Editing a minibinder against the thioesterase YbgC

The starting design was a 66-residue minibinder modelled against the acyl-CoA thioesterase YbgC from Bacteroidota. It lay with two strands along the target, flanked by contacts from its loops and helices.

Target sequence: MKAEDILQYTFNHGHPIQVRYNDIDLAGHVNNAVYHEFFDLGRTFYFKEVLGEKPFTYEQNIVIVQSNTTYVKEVFLEDELQIVSKIIRFGNKSFDMCQALLRNSKDGAELTTYNYTTFVCMNYKQHQPQQIPAEWITKITEFEK

Starting binder sequence: MTIYFIRAFDKDGRPKFFNYSDENEADPELQALLDADGETPVTAEIAVAVLERNGFRVDESMLEAR

On the binder's first strand, Ile3 and Phe5 made backbone hydrogen bonds to target Leu111 and Ala109, and the Phe5 ring sat among target Ile6, Phe11, Leu102 and Leu111. On the second strand, Phe17 paired its backbone with target Phe11. All structures and effects on binding described here were computed, not measured. Each round edited the template, meaning the best design so far.

Round 1 changed proline 15 to methionine, lysine 16 to arginine and leucine 63 to threonine. The variant scored below the starting design, which remained the template. Binder Arg16 kept the hydrogen bond to target Asn12, and Met15 stayed peripheral. Thr63 lost leucine's packing and backbone bond with target Lys106, while binder Phe5 slipped off target Leu111. These losses may explain the drop.

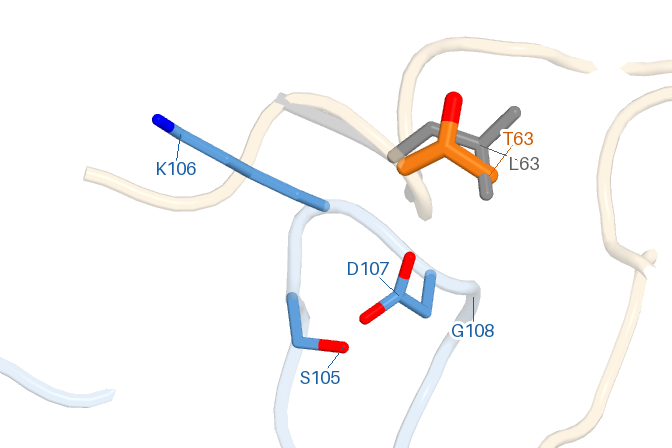
Leucine 63 to threonine, with the old side chain gray, the new one orange and target Ser105 through Gly108 blue. Dashes in these pictures mark polar contacts in a single prediction; the text goes by what most predictions agree on, which may be fewer bonds.

Round 2 changed glutamate 25 to arginine and aspartate 27 to serine. The modelled interaction got stronger, and this became the template. Binder Arg25 still rested on target Leu7 and added a salt bridge to target Glu4. Ser27 gave up aspartate's hydrogen bond to target Thr10. Offering the acidic Glu4 an opposite charge plausibly outweighed that loss, though neither edit was tested alone.

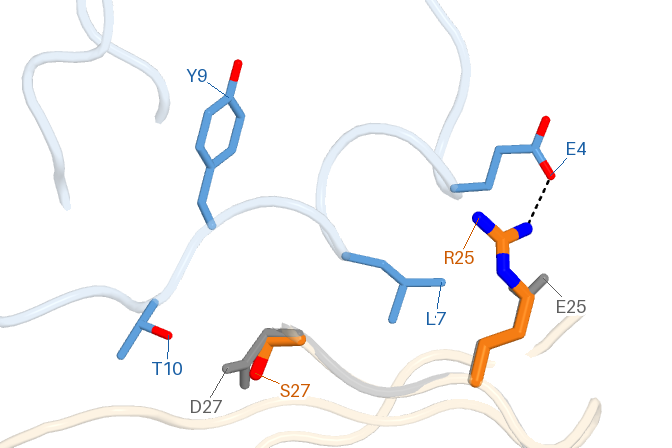
Glutamate 25 to arginine and aspartate 27 to serine, beside target Glu4, Leu7, Tyr9 and Thr10.

In round 3, alanine 44 to leucine and glutamate 64 to arginine left the ranking about level, and neither was kept. Binder Leu44 touched target Asp107 as alanine had. Arg64 gained a salt bridge to target Glu80 and a backbone bond to target Ser105, so added contacts did not guarantee a predicted benefit.

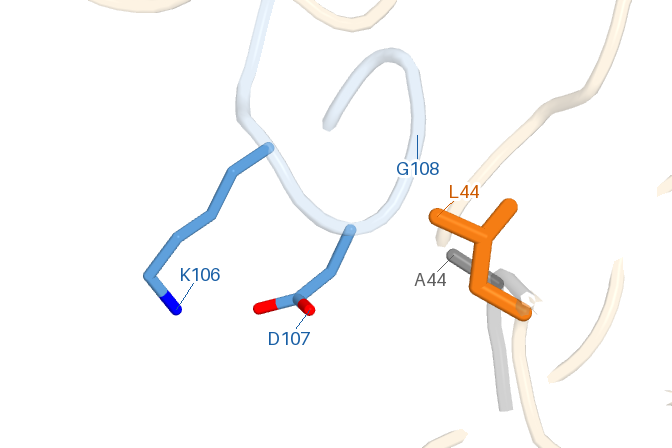
Alanine 44 to leucine, near target Lys106, Asp107 and Gly108.

Round 4 combined phenylalanine 5 to lysine with arginine 66 to asparagine. The variant ranked far worse and was dropped. It could not be placed reliably on the target. Binder Arg66 had only grazed target Glu80, whereas Phe5 had filled a hydrophobic patch, so the likelier cause was putting a charge where a nonpolar ring had been.

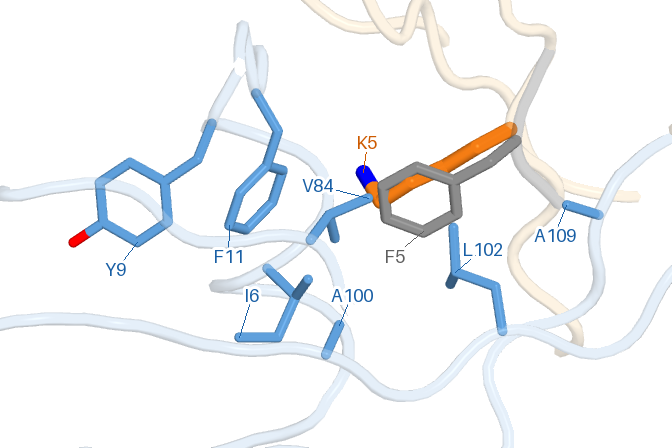
Phenylalanine 5 to lysine, among target Ile6, Phe11, Leu102 and Ala109.

Round 5 changed phenylalanine 17 to tyrosine, alanine 44 to proline and alanine 65 to valine. Predicted binding hardly moved, and the template stayed. Binder Tyr17 kept the ring contacts with target Phe11, His13, Gly14 and Val84, and hydrogen-bonded to target Gln82 instead of packing against it. Pro44 and Val65 retained their respective target partners, Asp107 and Ser105.

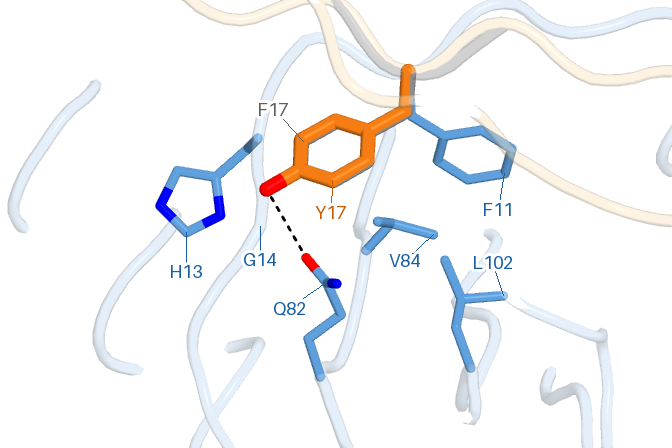
Phenylalanine 17 to tyrosine, against target Phe11, His13, Gln82 and Val84.

Round 6 tried phenylalanine 5 to isoleucine and asparagine 19 to methionine. The pair scored far below the template and was discarded. Binder Ile5 kept its backbone bond and still met target Leu102, but no longer reached target Ile6, Phe11 or Leu111. Met19 spread over target Ile6, Leu7, Tyr9 and Phe11, losing asparagine's hydrogen bond to the Tyr9 backbone. Its added packing apparently could not make up for the missing ring and bond.

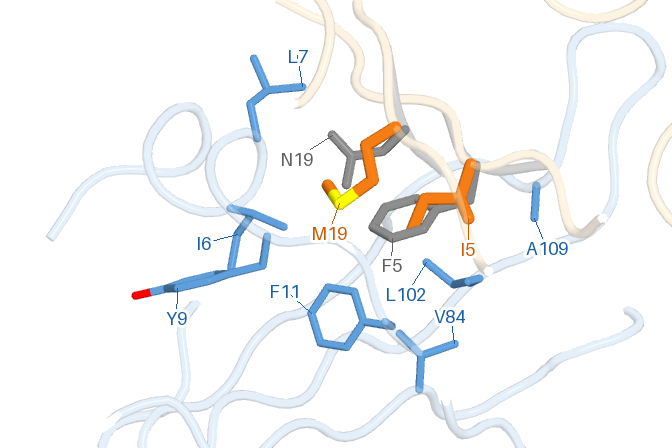
Phenylalanine 5 to isoleucine and asparagine 19 to methionine, with target Ile6, Tyr9, Phe11 and Leu102.

Round 7 changed asparagine 19 to proline, proline 41 to glycine and methionine 62 to tyrosine. Together they were predicted to stabilize the complex, and all entered the template. Binder Tyr62 left target Gln82 and lay against the target loop at Asn104, Gly108 and Ala109, keeping the backbone bond to Ser105. Pro19 nestled against target Leu7 and Tyr9 without asparagine's hydrogen bond, and binder Ser27 gained one to target Thr10. Position 41 had no lasting contact either way, so a better fit at 19 or 62 seems the likelier explanation.

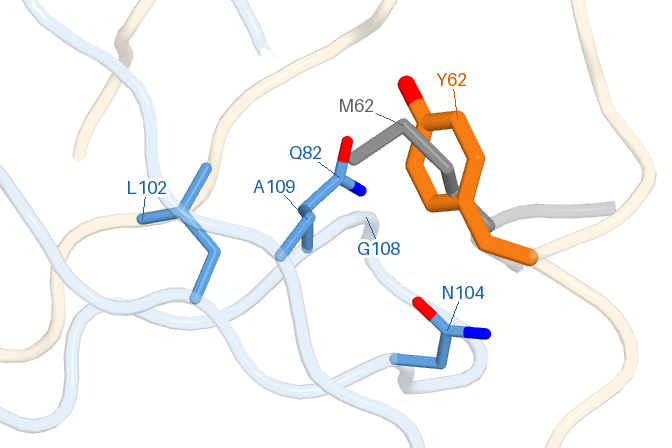
Methionine 62 to tyrosine, beside target Gln82, Asn104, Gly108 and Ala109.

Round 8 paired phenylalanine 5 to valine with proline 19 to lysine. By the model, this design was far less likely to bind, and it was set aside. No dependable arrangement of the complex emerged. Valine was probably too short to span target Ile6, Phe11 and Leu102, and lysine brought a charge to where proline had met target Leu7 and Tyr9.

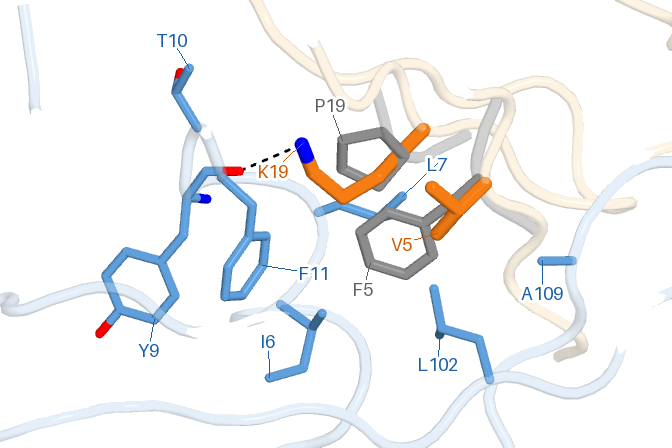
Phenylalanine 5 to valine and proline 19 to lysine, with target Ile6, Leu7, Tyr9 and Phe11.

Round 9 changed proline 15 to isoleucine, proline 19 to phenylalanine and serine 27 to aspartate. The modelled interaction got much weaker, so the template stood. Binder Ile15 remained marginal, and Asp27 kept the bond to target Thr10. Phe19 reached target Ile6, Phe11 and Leu102, the patch already used by binder Phe5, while binder Tyr4 lost target Asp107, Gly108 and Glu110. A second ring may have crowded the patch and shifted the first strand.

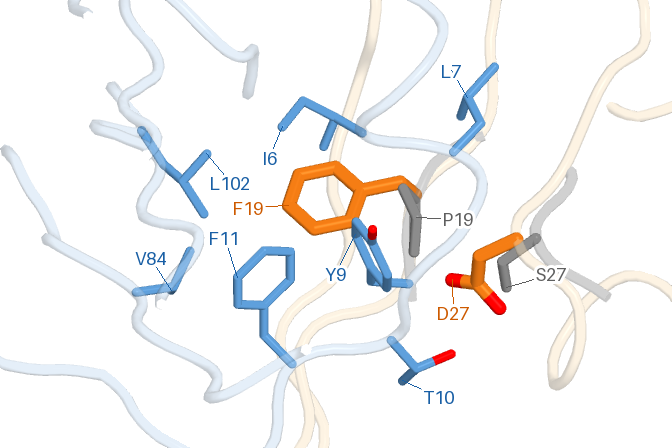
Proline 19 to phenylalanine and serine 27 to aspartate, near target Ile6, Thr10, Phe11 and Leu102.

Round 10 brought tyrosine 4 to lysine, proline 15 to tyrosine and proline 19 to isoleucine. The result ranked far worse and was not kept. Without a trustworthy placement, its contacts could not show why. Losing binder Tyr4 from target Asp107, Gly108 and Glu110 could have contributed, as could replacing either proline.

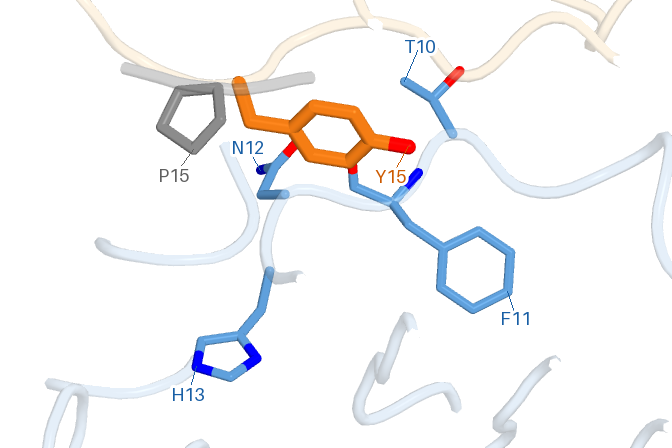
Proline 15 to tyrosine, laid onto the template's pose beside target Thr10 through His13.

In round 11, the edits were threonine 2 to arginine and serine 61 to aspartate. They scored level with the template, which was retained. Binder Thr2 had simply touched target Glu110. Arg2 made a salt bridge there but also approached the positive target Lys73, so attraction and repulsion may have cancelled. Position 61 still had no stable partner.

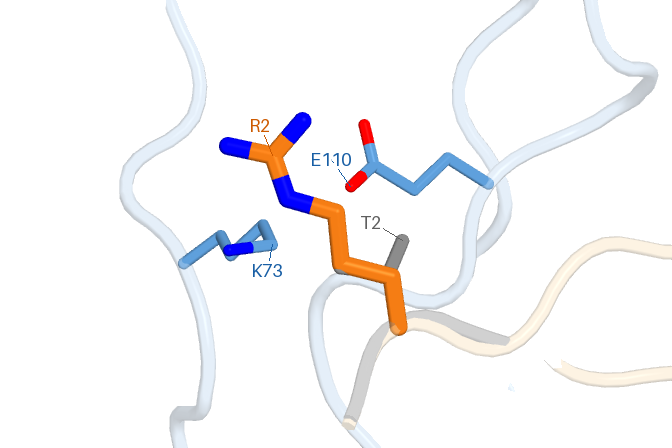
Threonine 2 to arginine, with target Lys73 and Glu110.

Round 12 repeated threonine 2 to arginine, now with alanine 65 to valine. Predicted binding was again essentially unchanged, and neither edit was adopted. Binder Arg2 met the same mixed charges. Val65 lost alanine's contact with target Asn104 at no evident cost.

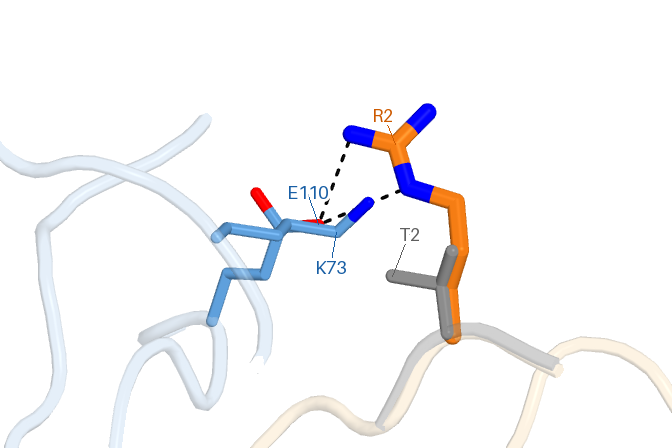
Threonine 2 to arginine in this variant, beside target Lys73 and Glu110.

Round 13 changed arginine 14 to valine, serine 21 to tyrosine and tyrosine 62 to leucine. The set was predicted to destabilize the complex greatly and was dropped. Binder Val14 lost arginine's hydrogen bond to the backbone of target Phe143. Leu62 touched target Gln82 but let go of the target loop, including the Ser105 backbone bond. Tyr21 added target Glu4 to its Leu7 contact, while binder Met1 and Ile3 lost those respective partners, perhaps displaced by the ring.

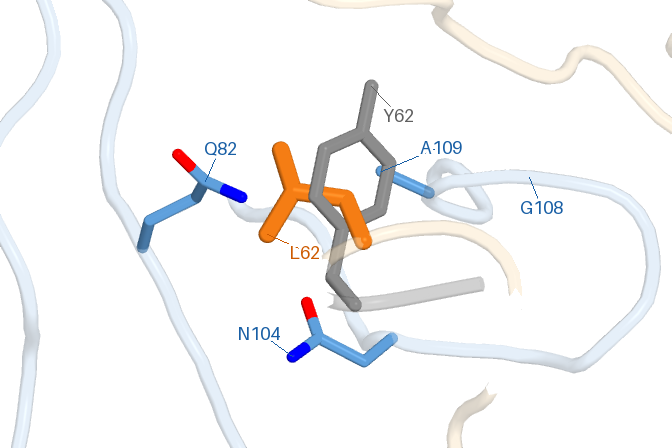
Tyrosine 62 to leucine, near target Gln82, Asn104, Gly108 and Ala109.

Round 14 tested tyrosine 4 to leucine, phenylalanine 17 to methionine and tyrosine 62 to asparagine. This variant scored below the template and went no further. Binder Leu4 lost target Gly108, and Met17 held target Phe11 and Val84 but lost His13, Gly14 and Gln82. Asn62 traded tyrosine's loop contacts for a hydrogen bond to target Asn104. Each replacement covered less of the target than the ring before it, a plausible shared cause.

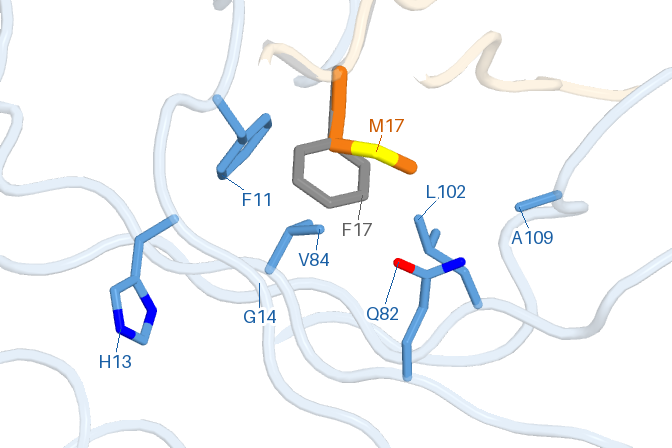
Phenylalanine 17 to methionine, against target Phe11, His13, Gly14, Gln82 and Val84.

Round 15 changed phenylalanine 18 to leucine and leucine 63 to tyrosine. By the model, binding was about as likely as before, and the template stayed. Binder Leu18 still leaned on target Thr10, but Tyr63 only skimmed the loop where leucine had met target Asp107 and Gly108. New contacts from binder Lys16 to target Asn12 and Lys145 may have compensated.

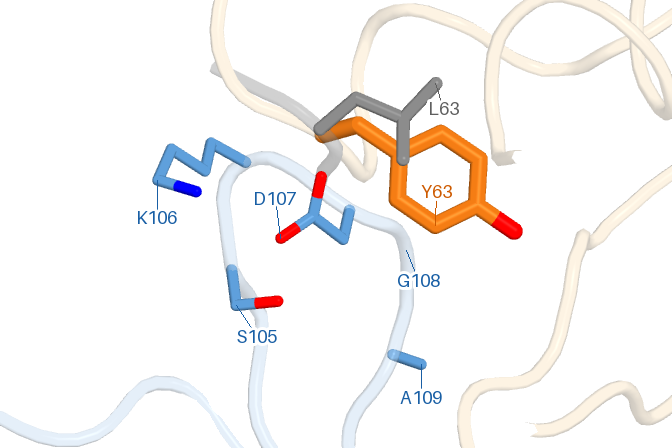
Leucine 63 to tyrosine, alongside target Ser105 through Ala109.

In round 16, arginine 14 to tryptophan and lysine 16 to asparagine made no clear difference to the ranking and were not carried forward. Binder Trp14 kept the bond to the target Phe143 backbone and added packing against target Asn12, Phe143 and Lys145. Asn16 still bonded to target Asn12 but left Thr10. The contacts do not explain why the extra packing brought no gain.

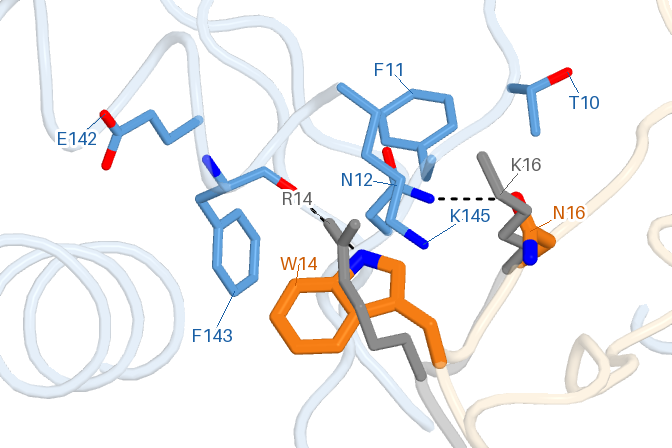
Arginine 14 to tryptophan and lysine 16 to asparagine, near target Thr10, Asn12, Phe143 and Lys145.

Round 17 changed serine 27 to asparagine, serine 61 to aspartate and glutamate 64 to arginine. The design ranked better and became the template. Binder Asn27 kept the hydrogen bond to target Thr10, added another to the target Tyr9 backbone and reached Leu7. Arg64 gained backbone bonds to target Ser105 and Lys106, while Asp61 merely brushed target Asn104. The edits at 61 and 64 had each appeared in a neutral round, which points toward asparagine's longer reach and amide group, although a joint effect remains possible.

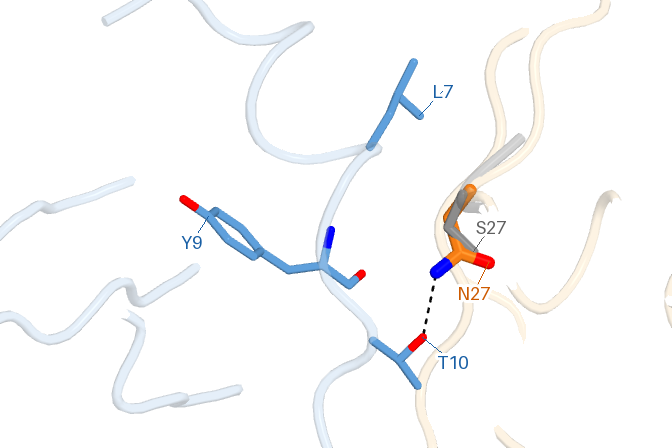
Serine 27 to asparagine, with target Leu7, Tyr9 and Thr10.

Round 18 combined methionine 1 to glutamine with proline 28 to isoleucine. The variant scored far below the template and was discarded. It had no reliable position on the target. Binder Met1 had rested on target Glu4, and Pro28 on target Gln8. Those modest contacts hardly explain so large a fall, though proline may also have shaped the start of the binder's first helix.

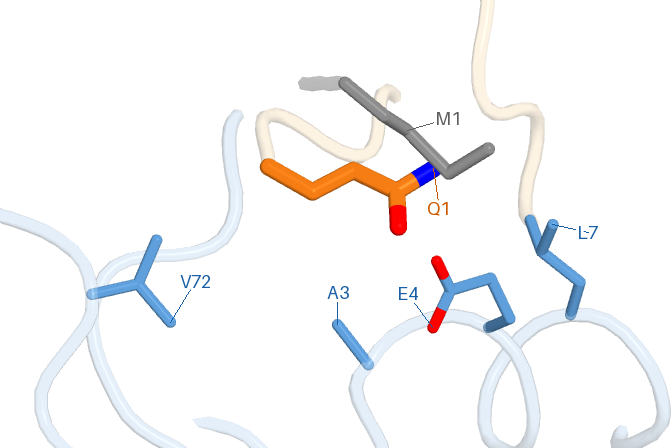
Methionine 1 to glutamine, near target Ala3, Glu4, Leu7 and Val72.

The best design was the template from round 17, which ranked far better than the start. It carried Pro19, Arg25, Asn27, Gly41, Asp61, Tyr62 and Arg64.

Final binder sequence: MTIYFIRAFDKDGRPKFFPYSDENRANPELQALLDADGETGVTAEIAVAVLERNGFRVDEDYLRAR

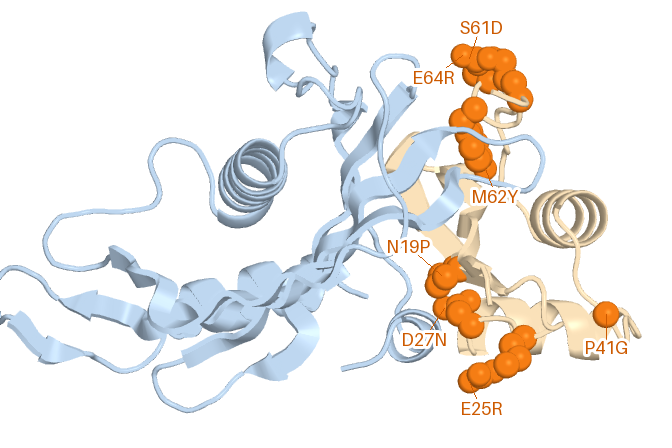
The whole final complex, with the target pale blue, the binder pale orange and side chains that differ from the start as orange spheres.

For this target, the predictions favored backbone pairing through binder positions 3, 5 and 17, supported by broad nonpolar side chains. That meant Phe5 on target Ile6, Phe11 and Leu102, phenylalanine or tyrosine at 17, and Tyr4 and Tyr62 against the target stretch from Asn104 to Glu110. Around this core, they favored a compact proline at 19, a positive residue at 25 facing target Glu4, and a neutral amide at 27 for target Tyr9 and Thr10.

The predictions disfavored designs that replaced Phe5, put a long or bulky side chain at 19, removed the ring at 4 or 62, or changed Met1 and Pro28 together. Arginine at 2, close to target Lys73, offered no gain. Because the edits always came in groups, each preference for a single position remains an inference.